Mutations in a minibinder designed against transcription elongation factor GreA

The target was GreA from Eubacteriales, a bacterial transcription elongation factor that helps stalled RNA polymerase resume work. The binding site combined a patch of nonpolar side chains and prolines with several acidic residues around its edge. The starting binder was a 67-residue design that met this surface with two helices. All structures and outcomes described here were model predictions, and none was measured experimentally.

Target sequence: MAEVYLTKEAYKELEDKLANLKSVGRVEIAKKIQFARSFGDISENSEYDAAREEEAILEQEITQIEETLRNAQIISKSATDTSKVGVGANVELYDIDFDEKMTLKIMGSIESDPTTGKISNESPLGKALIGKSKGEEVDVTTPAGIQRYKILSIKY

Starting binder sequence: MSLEEQIAAVRMAEVEAKEEMARKLRAAKGGADSKRVIDEGNTTLTPLWLELQRLKIMLRRQRRAAQ

Co-folded model of the target and the binder:
């Protein structure tokens, strides 16, 4: 597993999420399985099959968070230079060739969703941005070619 | 191909990538496998999101120029 860099706050958020999944999440899934089984015929019970799939998804998420926390390297905010892009940053970019601005948020892989502008620190764009300062330029390779961006602002 | 058609194609690619990621995540064995699936999905989706931002800008500019 590649190392994961987290702020103290993000680490705590994952710990809290893990605790909730292990307690509330497992109880809710158990209730769904128990309810599905109350119909008595498991061999053709689509609700039971669906509940078992949800259980598998829940347990996979628990395992992923546990491994993330075990492999995490915590970035202290008091030691973190907030003038540089890091996990948790809201970054304003200037698309140099298109003369347009856009914004995004850098997150860890588990919390990312690129389609909503939440970019993983391990994605091509995220990797290019981590450690950069306001005014620096980055290049990102896409299927359409190389796209160039300039960092306009960094806010936590 | 028109800008509208290009945007639709990129949106379809996003949907297909998210569906593939979801299928792989359901089949993943353990947290390391799940993280690999997520990282692969993010690597695919991020360039598509960037392309979509540019296409939307191009369409807005085309429509202004036509007025």
């Amino acid at each position: 597993m590649a190392e994961v860099y987290l702020t103290k706050e993000a680490y705590k958020e994952l710990e809290d999420k893990l605790a909730n999944l292990k307690s509330v999440g497992r109880v809710e899934i158990a209730k769904k399985i128990q309810f599905a089984r109350s119909f008595g015929d498991i061999s053709e019970n689509s609700e039971y099959d669906a509940a078992r799939e949800e259980e598998a998804i829940l347990e996979q998420e628990i395992t992923q968070i546990e491994e993330t926390l075990r492999n995490a390297q915590i970035i202290s905010k008091s030691a973190t230079d907030t003038s540089k892009v890091g996990v948790g940053a809201n970054v304003e970019l200037y698309d140099i060739d298109f003369d347009e601005k856009m914004t995004l948020k850098i997150m860890g892989s588990i919390e990312s969703d690129p389609t909503t502008g939440k970019i993983s620190n391990e994605s091509p764009l995220g990797k290019a941005l981590i450690g950069k300062s306001k005014g620096e330029e980055v290049d990102v390779t896409t299927p359409a070619g190389i796209q160039r961006y300039k960092i306009l602002s960094i806010k936590y | 191909m028109s800008l509208e058609e290009q945007i639709a194609a990129v949106r379809m690619a996003e949907v297909e990538a998210k569906e593939e990621m979801a299928r792989k995540l359901r089949a993943a064995k353990g947290g390391a496998d799940s993280k690999r699936v997520i990282d692969e999905g993010n690597t695919t989706l991020t360039p598509l999101w960037l392309e979509l931002q540019r296409l939307k800008i191009m369409l807005r500019r085309q429509r202004r120029a036509a007025q």

The binder's second helix made most of the contacts, running from target Ser109 and Glu122, past Pro114, Leu125 and Met102, to Phe98 and Glu100. Its first helix reached target Asp113 and Thr115. Each mutant was made from the working design, the best binder up to that point, and compared with it. All mutations were in the binder.

The mutant R61E had much lower predicted affinity than the starting design, and no reliable binding pose emerged. Near the end of the second helix, Arg61 had formed a salt bridge with target Glu100 and a hydrogen bond to the backbone of Phe98. Glutamate could replace neither interaction and probably added repulsion at this acidic edge.

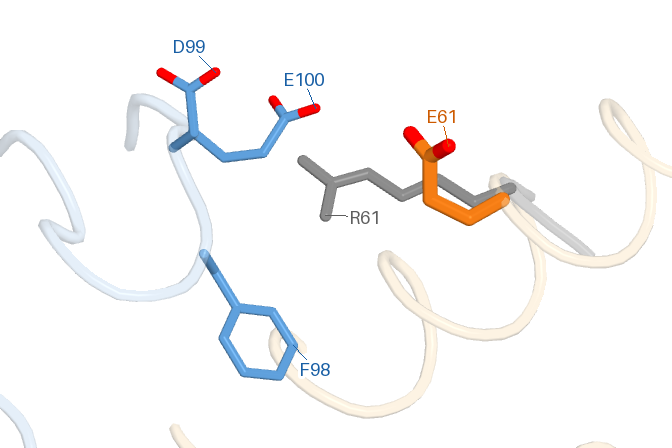
R61E on the earlier pose beside target Phe98, Asp99 and Glu100, with the old side chain gray, the new one orange and target residues blue. Here and below, any dashes link polar atoms that lie close in one sampled model; only those that persist from model to model count as bonds in the text.

R54L also lowered predicted affinity sharply and left the pose uncertain. Binder Arg54 had paired with target Asp95 while lying against Phe98 and Gln147. Leucine offered nonpolar surface but lacked arginine's reach and charge, which suggested that packing alone was insufficient here.

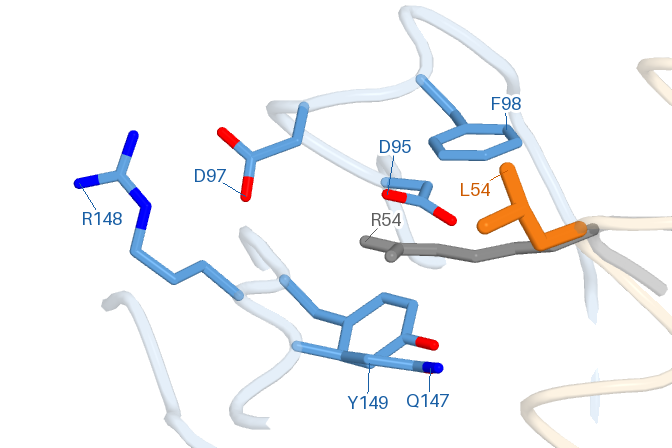
R54L on the earlier pose, near target Asp95, Phe98 and Gln147.

For A32E+L45G+I57F, predicted affinity was far lower, with no dependable pose. Binder Ala32 had only grazed target Gln64, whereas Leu45 had rested on Pro114 and Ile57 on Phe98 and Glu100. Glycine removed a packing side chain and tends to weaken helices, and phenylalanine may have been too bulky, but the effects could not be separated.

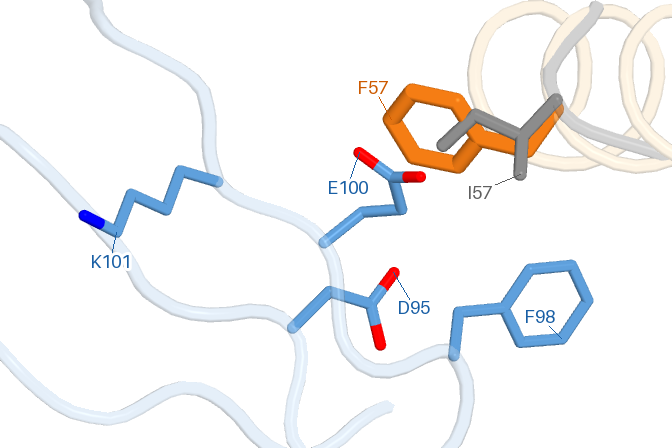
I57F on the earlier pose, near target Phe98 and Glu100.

R54F+R61N produced a large fall in predicted affinity, and the binder could not be placed with confidence. The pair removed the arginines that bridged to target Asp95 and Glu100. An aromatic ring and a short amide apparently could not stand in for these charges.

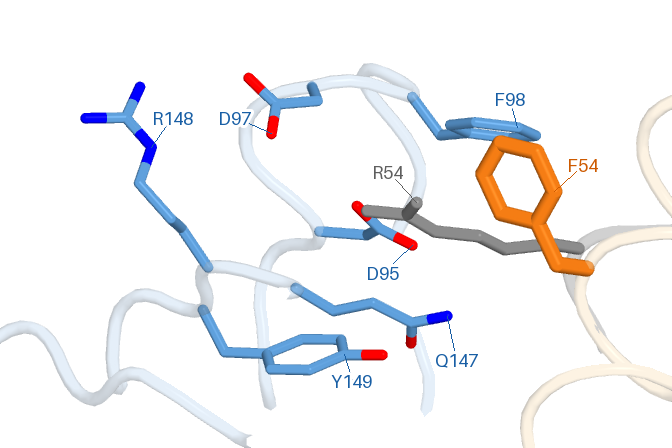
R54F on the earlier pose, near target Asp95, Asp97 and Phe98.

With N42A+Q53L+R61Q, predicted affinity was again much lower and the pose unresolved. Binder Asn42 had hydrogen-bonded to target Ser112 and touched Pro114 and Ser120, while Gln53 had only brushed Met102. Alanine could not make that hydrogen bond, and glutamine at 61 could not form the salt bridge to Glu100. Either loss may have contributed.

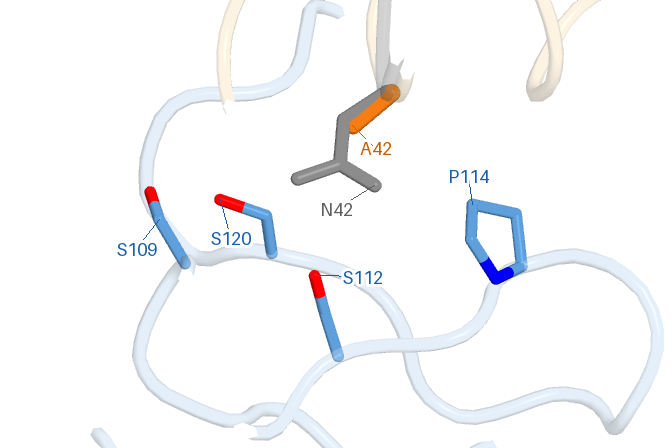
N42A on the earlier pose, near target Ser112, Pro114 and Ser120.

T46Y+E51Y gave far lower predicted affinity and no convincing complex. Binder Thr46 had sat against target Ile119 and Leu125, whereas Glu51 had no persistent contact. Crowding by a large ring at 46 was a plausible cause, although that mutation was not tested alone.

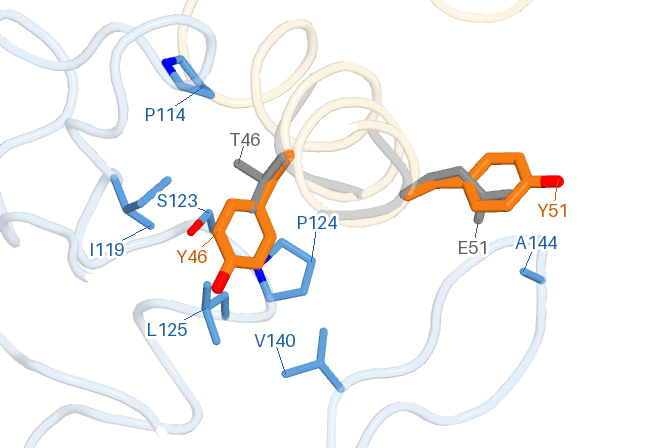
T46Y+E51Y on the earlier pose, near target Ile119, Pro124 and Leu125.

Predicted affinity dropped steeply for N42M+I57R, which also lacked a reliable pose. Methionine gave up the hydrogen bond from binder Asn42 to target Ser112, and arginine replaced the isoleucine lying on Phe98 and Glu100. Any attraction between the new arginine and Glu100 was apparently not enough to compensate.

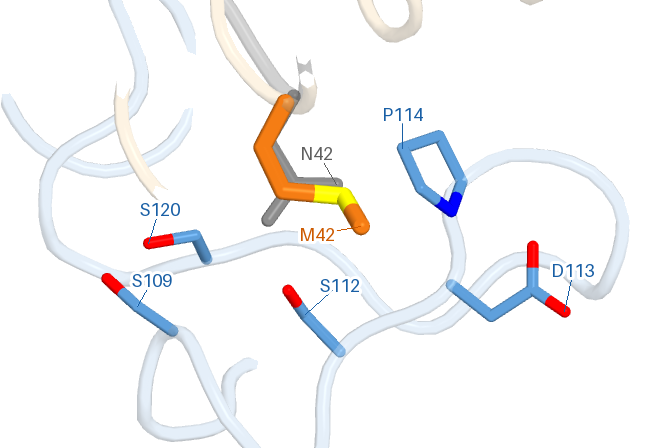
N42M near target Ser109, Ser112 and Pro114.

R54W+M58N was much lower in predicted affinity, with an uncertain pose. Binder Arg54 and Met58 had both lain against target Phe98. Tryptophan could not preserve the salt bridge to Asp95, and asparagine offered the phenyl ring a shorter, more polar neighbor.

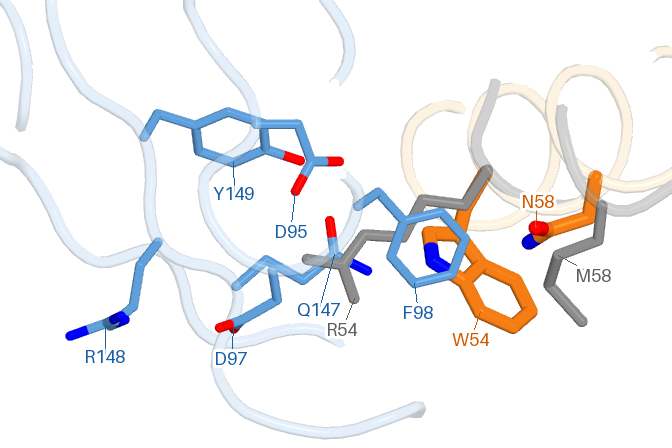
R54W+M58N on the earlier pose, near target Asp95, Phe98 and Gln147.

The mutant E14K+T46A+L50V likewise had far lower predicted affinity and no well-defined pose. Binder Glu14 had touched target Thr115, Thr46 had contacted Ile119 and Leu125, and Leu50 had lain on Met102 and Leu125. Shortening both central side chains may have left this nonpolar patch poorly filled, though the charge reversal at 14 could also have mattered.

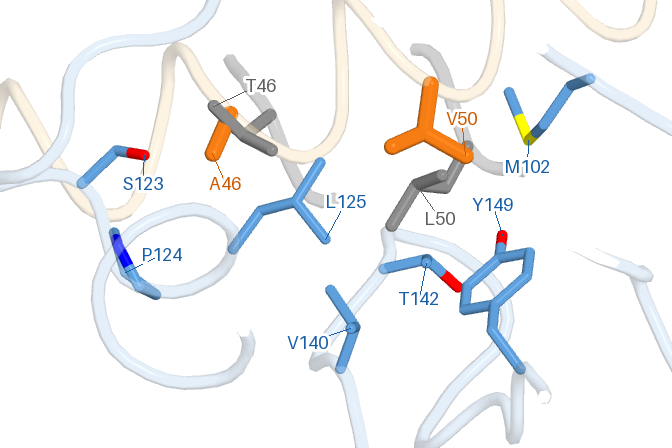
L50V and T46A near target Met102, Pro124 and Leu125.

T43D raised predicted affinity and became the working design. Threonine and aspartate at this second-helix position both rested against target Pro124, and no new hydrogen bond or salt bridge appeared. The contacts did not explain the gain.

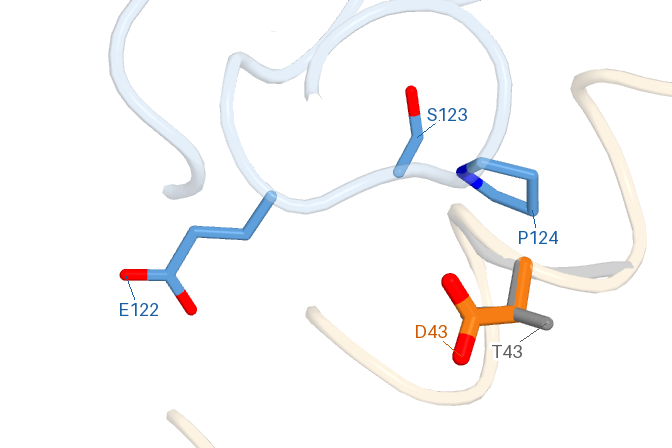
T43D near target Glu122, Ser123 and Pro124, with the earlier binder overlaid on the new pose.

D39G+D43E had lower predicted affinity than the working design. Binder Asp39 had hydrogen-bonded to target Ser109, despite lying near the like charge of Glu122, and glycine made no lasting contact. Glu43 stayed on target Pro124, and binder Gln53 gained packing on Met102. The lost hydrogen bond or a more flexible helix may have outweighed any relief of repulsion, but the longer acid at 43 could not be excluded as a cause.

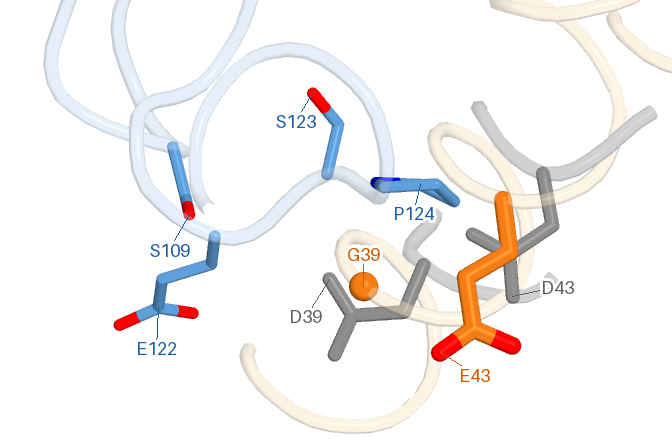
D43E and D39G near target Ser109, Glu122 and Pro124.

With I38H+I57P, predicted affinity was higher, and both mutations were carried forward. Binder His38 kept the contact with target Ser109 and extended it to Ile110, while Pro57 touched Glu100 as isoleucine had. Binder Pro47 moved from target Thr142 to Pro143, and Gln53 settled against Met102. Proline usually disturbs a helix and may have slightly altered how this one sat, but neither mutation could be credited individually.

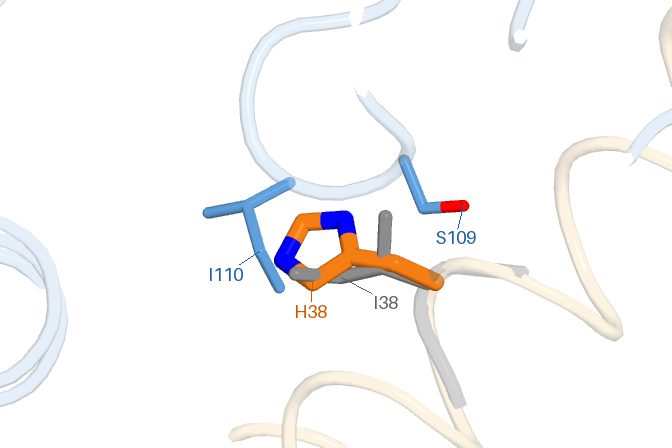
I38H near target Ser109 and Ile110, with the earlier binder overlaid on the new pose.

E14A+K18P+H38E sharply reduced predicted affinity and yielded no trustworthy pose. Binder Lys18 had formed a salt bridge with target Asp113 and a hydrogen bond with Thr115, which Glu14 also touched. Proline removed both bonds and may have distorted the first helix. Glutamate at 38 meanwhile replaced the histidine on target Ser109 and Ile110, adding negative charge near an already acidic surface.

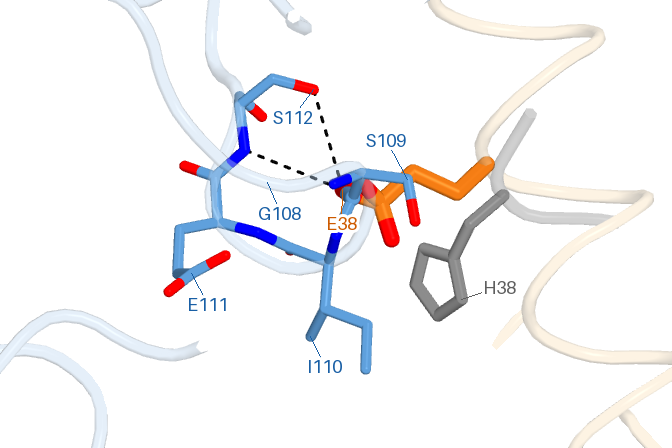
H38E near target Ser109, Ile110 and Glu111.

Predicted affinity was also far lower for G30T+R54M, and the pose was undetermined. Binder Gly30 lay in the loop between the helices without a regular target contact, although threonine could have strained the turn. Methionine resembled arginine in flexibility but could not pair with target Asp95, consistent with a need for positive charge at 54.

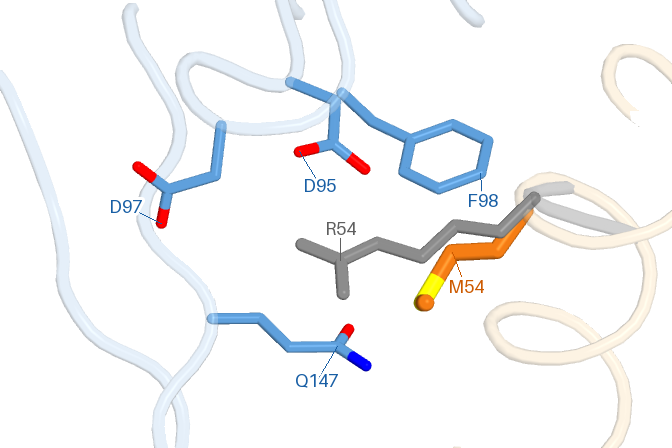
R54M on the earlier pose, near target Asp95, Phe98 and Gln147.

H38I+P47Y+K56I increased predicted affinity and became the working design. Binder Pro47 had touched only target Pro143, whereas tyrosine spanned Pro124, Thr142 and Pro143. The restored Ile38 contacted Ser109 but not Ile110, and position 56 stayed off the interface. Elsewhere, binder Arg26, Asp43 and Pro57 gained packing on target Glu53, Pro124 and Phe98, respectively, while Asn42 lost Pro114 and Thr46 lost Leu125. Aromatic rings pack well against prolines, so Tyr47 was a plausible contributor, though its effect was not isolated.

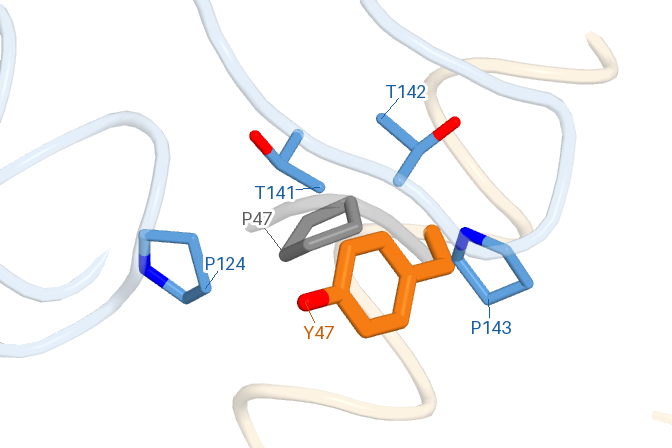
P47Y near target Pro124, Thr142 and Pro143.

For K18L+K35E+P57A, predicted affinity was much lower and the binder shifted on the target. Binder Lys18 had engaged target Asp113 and Thr115, and Lys35 had formed a salt bridge with Glu122. Neither replacement held a stable contact, and Ala57 retained Glu100 but lost Phe98. The loss of these salt bridges, with possible repulsion between binder Glu35 and target Glu122, offered a likely explanation.

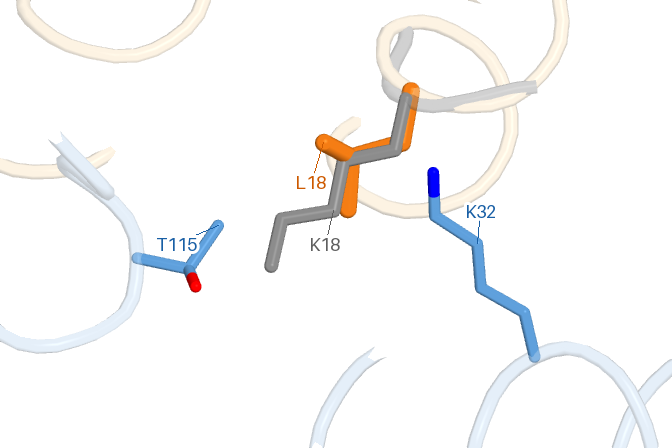
K18L with target Lys32 and Thr115, with the earlier binder overlaid on the new pose.

E14Q left predicted affinity essentially unchanged and was not retained. Glutamine lay against target Thr115 as glutamate had, and binder Thr46 picked up contacts with Ile119 and Leu125. The negative charge at 14 therefore seemed dispensable.

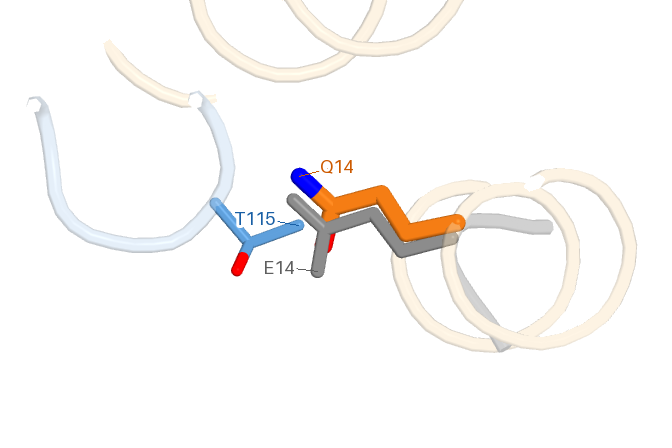
E14Q beside target Thr115.

Predicted affinity was about the same with A22S, so the working design stood. In the binder's first helix, Ala22 had only skimmed target Glu53, and serine formed a hydrogen bond to it. A bond at the edge of an interface competes with water, which may explain the lack of benefit.

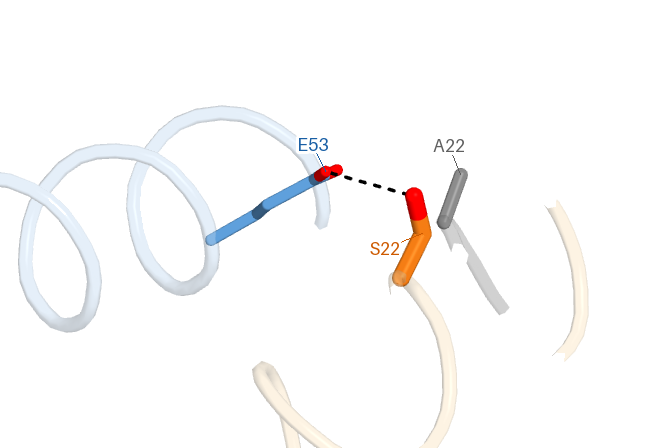
A22S beside target Glu53.

Y47W+M58D lowered predicted affinity. Tryptophan kept the tyrosine's contacts and added target Val140, and binder Thr46 gained Leu125, but Asp58 scarcely reached Phe98, on which methionine had packed. Binder Pro57 also lost Phe98, Arg26 lost target Glu53, and Trp49 lost its hydrogen bond to the Pro114 backbone. Aspartate probably suited this aromatic, acid-flanked spot poorly, although the larger ring at 47 may also have disturbed the fit.

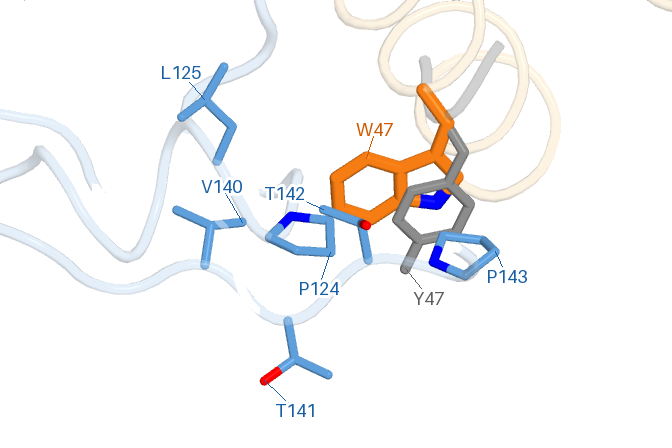
Y47W near target Pro124, Val140, Thr142 and Pro143.

The best design overall was T43D+P47Y+K56I+I57P, with position 38 back at its original isoleucine. It had a confidently modelled interface and much higher predicted affinity than the starting binder.

Final binder sequence: MSLEEQIAAVRMAEVEAKEEMARKLRAAKGGADSKRVIDEGNDTLTYLWLELQRLIPMLRRQRRAAQ

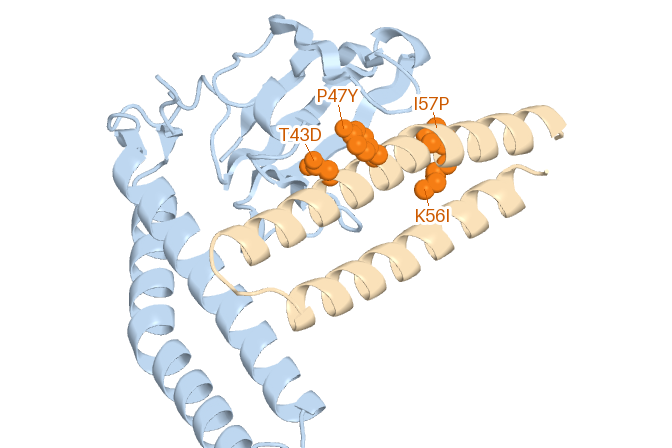
The final complex, with the target pale blue, the binder pale orange and the side chains that differ from the start shown as orange spheres.

The predictions favored a binder that met GreA's acidic residues with positive charges. The clearest cases were binder Arg54, paired with target Asp95, and Arg61, paired with Glu100, since a single substitution at either greatly lowered predicted affinity. Binder Lys18 and Lys35, opposite target Asp113 and Glu122, fitted the same pattern but were changed only in combinations.

Between these charges, the favored designs covered the target's nonpolar surface. Binder Trp49, which was never mutated, lay across target Met102, Leu104, Pro114 and Ile119. Around it, binder Leu45 met target Pro114, Leu50 met Leu125, Tyr47 spanned Pro124 and Pro143, and Pro57 and Met58 lay on Phe98. Short polar side chains suited the serine-rich stretch, where binder Asp39 and Asn42 hydrogen-bonded to target Ser109 and Ser112. Aspartate was preferred to threonine at 43, for reasons that remained unclear.

The predictions argued against neutralizing or reversing the salt-bridging charges. With less certainty, because the mutations came in groups, they also disfavored shrinking the packing residues at 45 and 50, placing a large ring at 46, removing the polar groups at 39 and 42, and putting a short polar residue at 58. Positions 14 and 22 tolerated conservative changes with no predicted gain.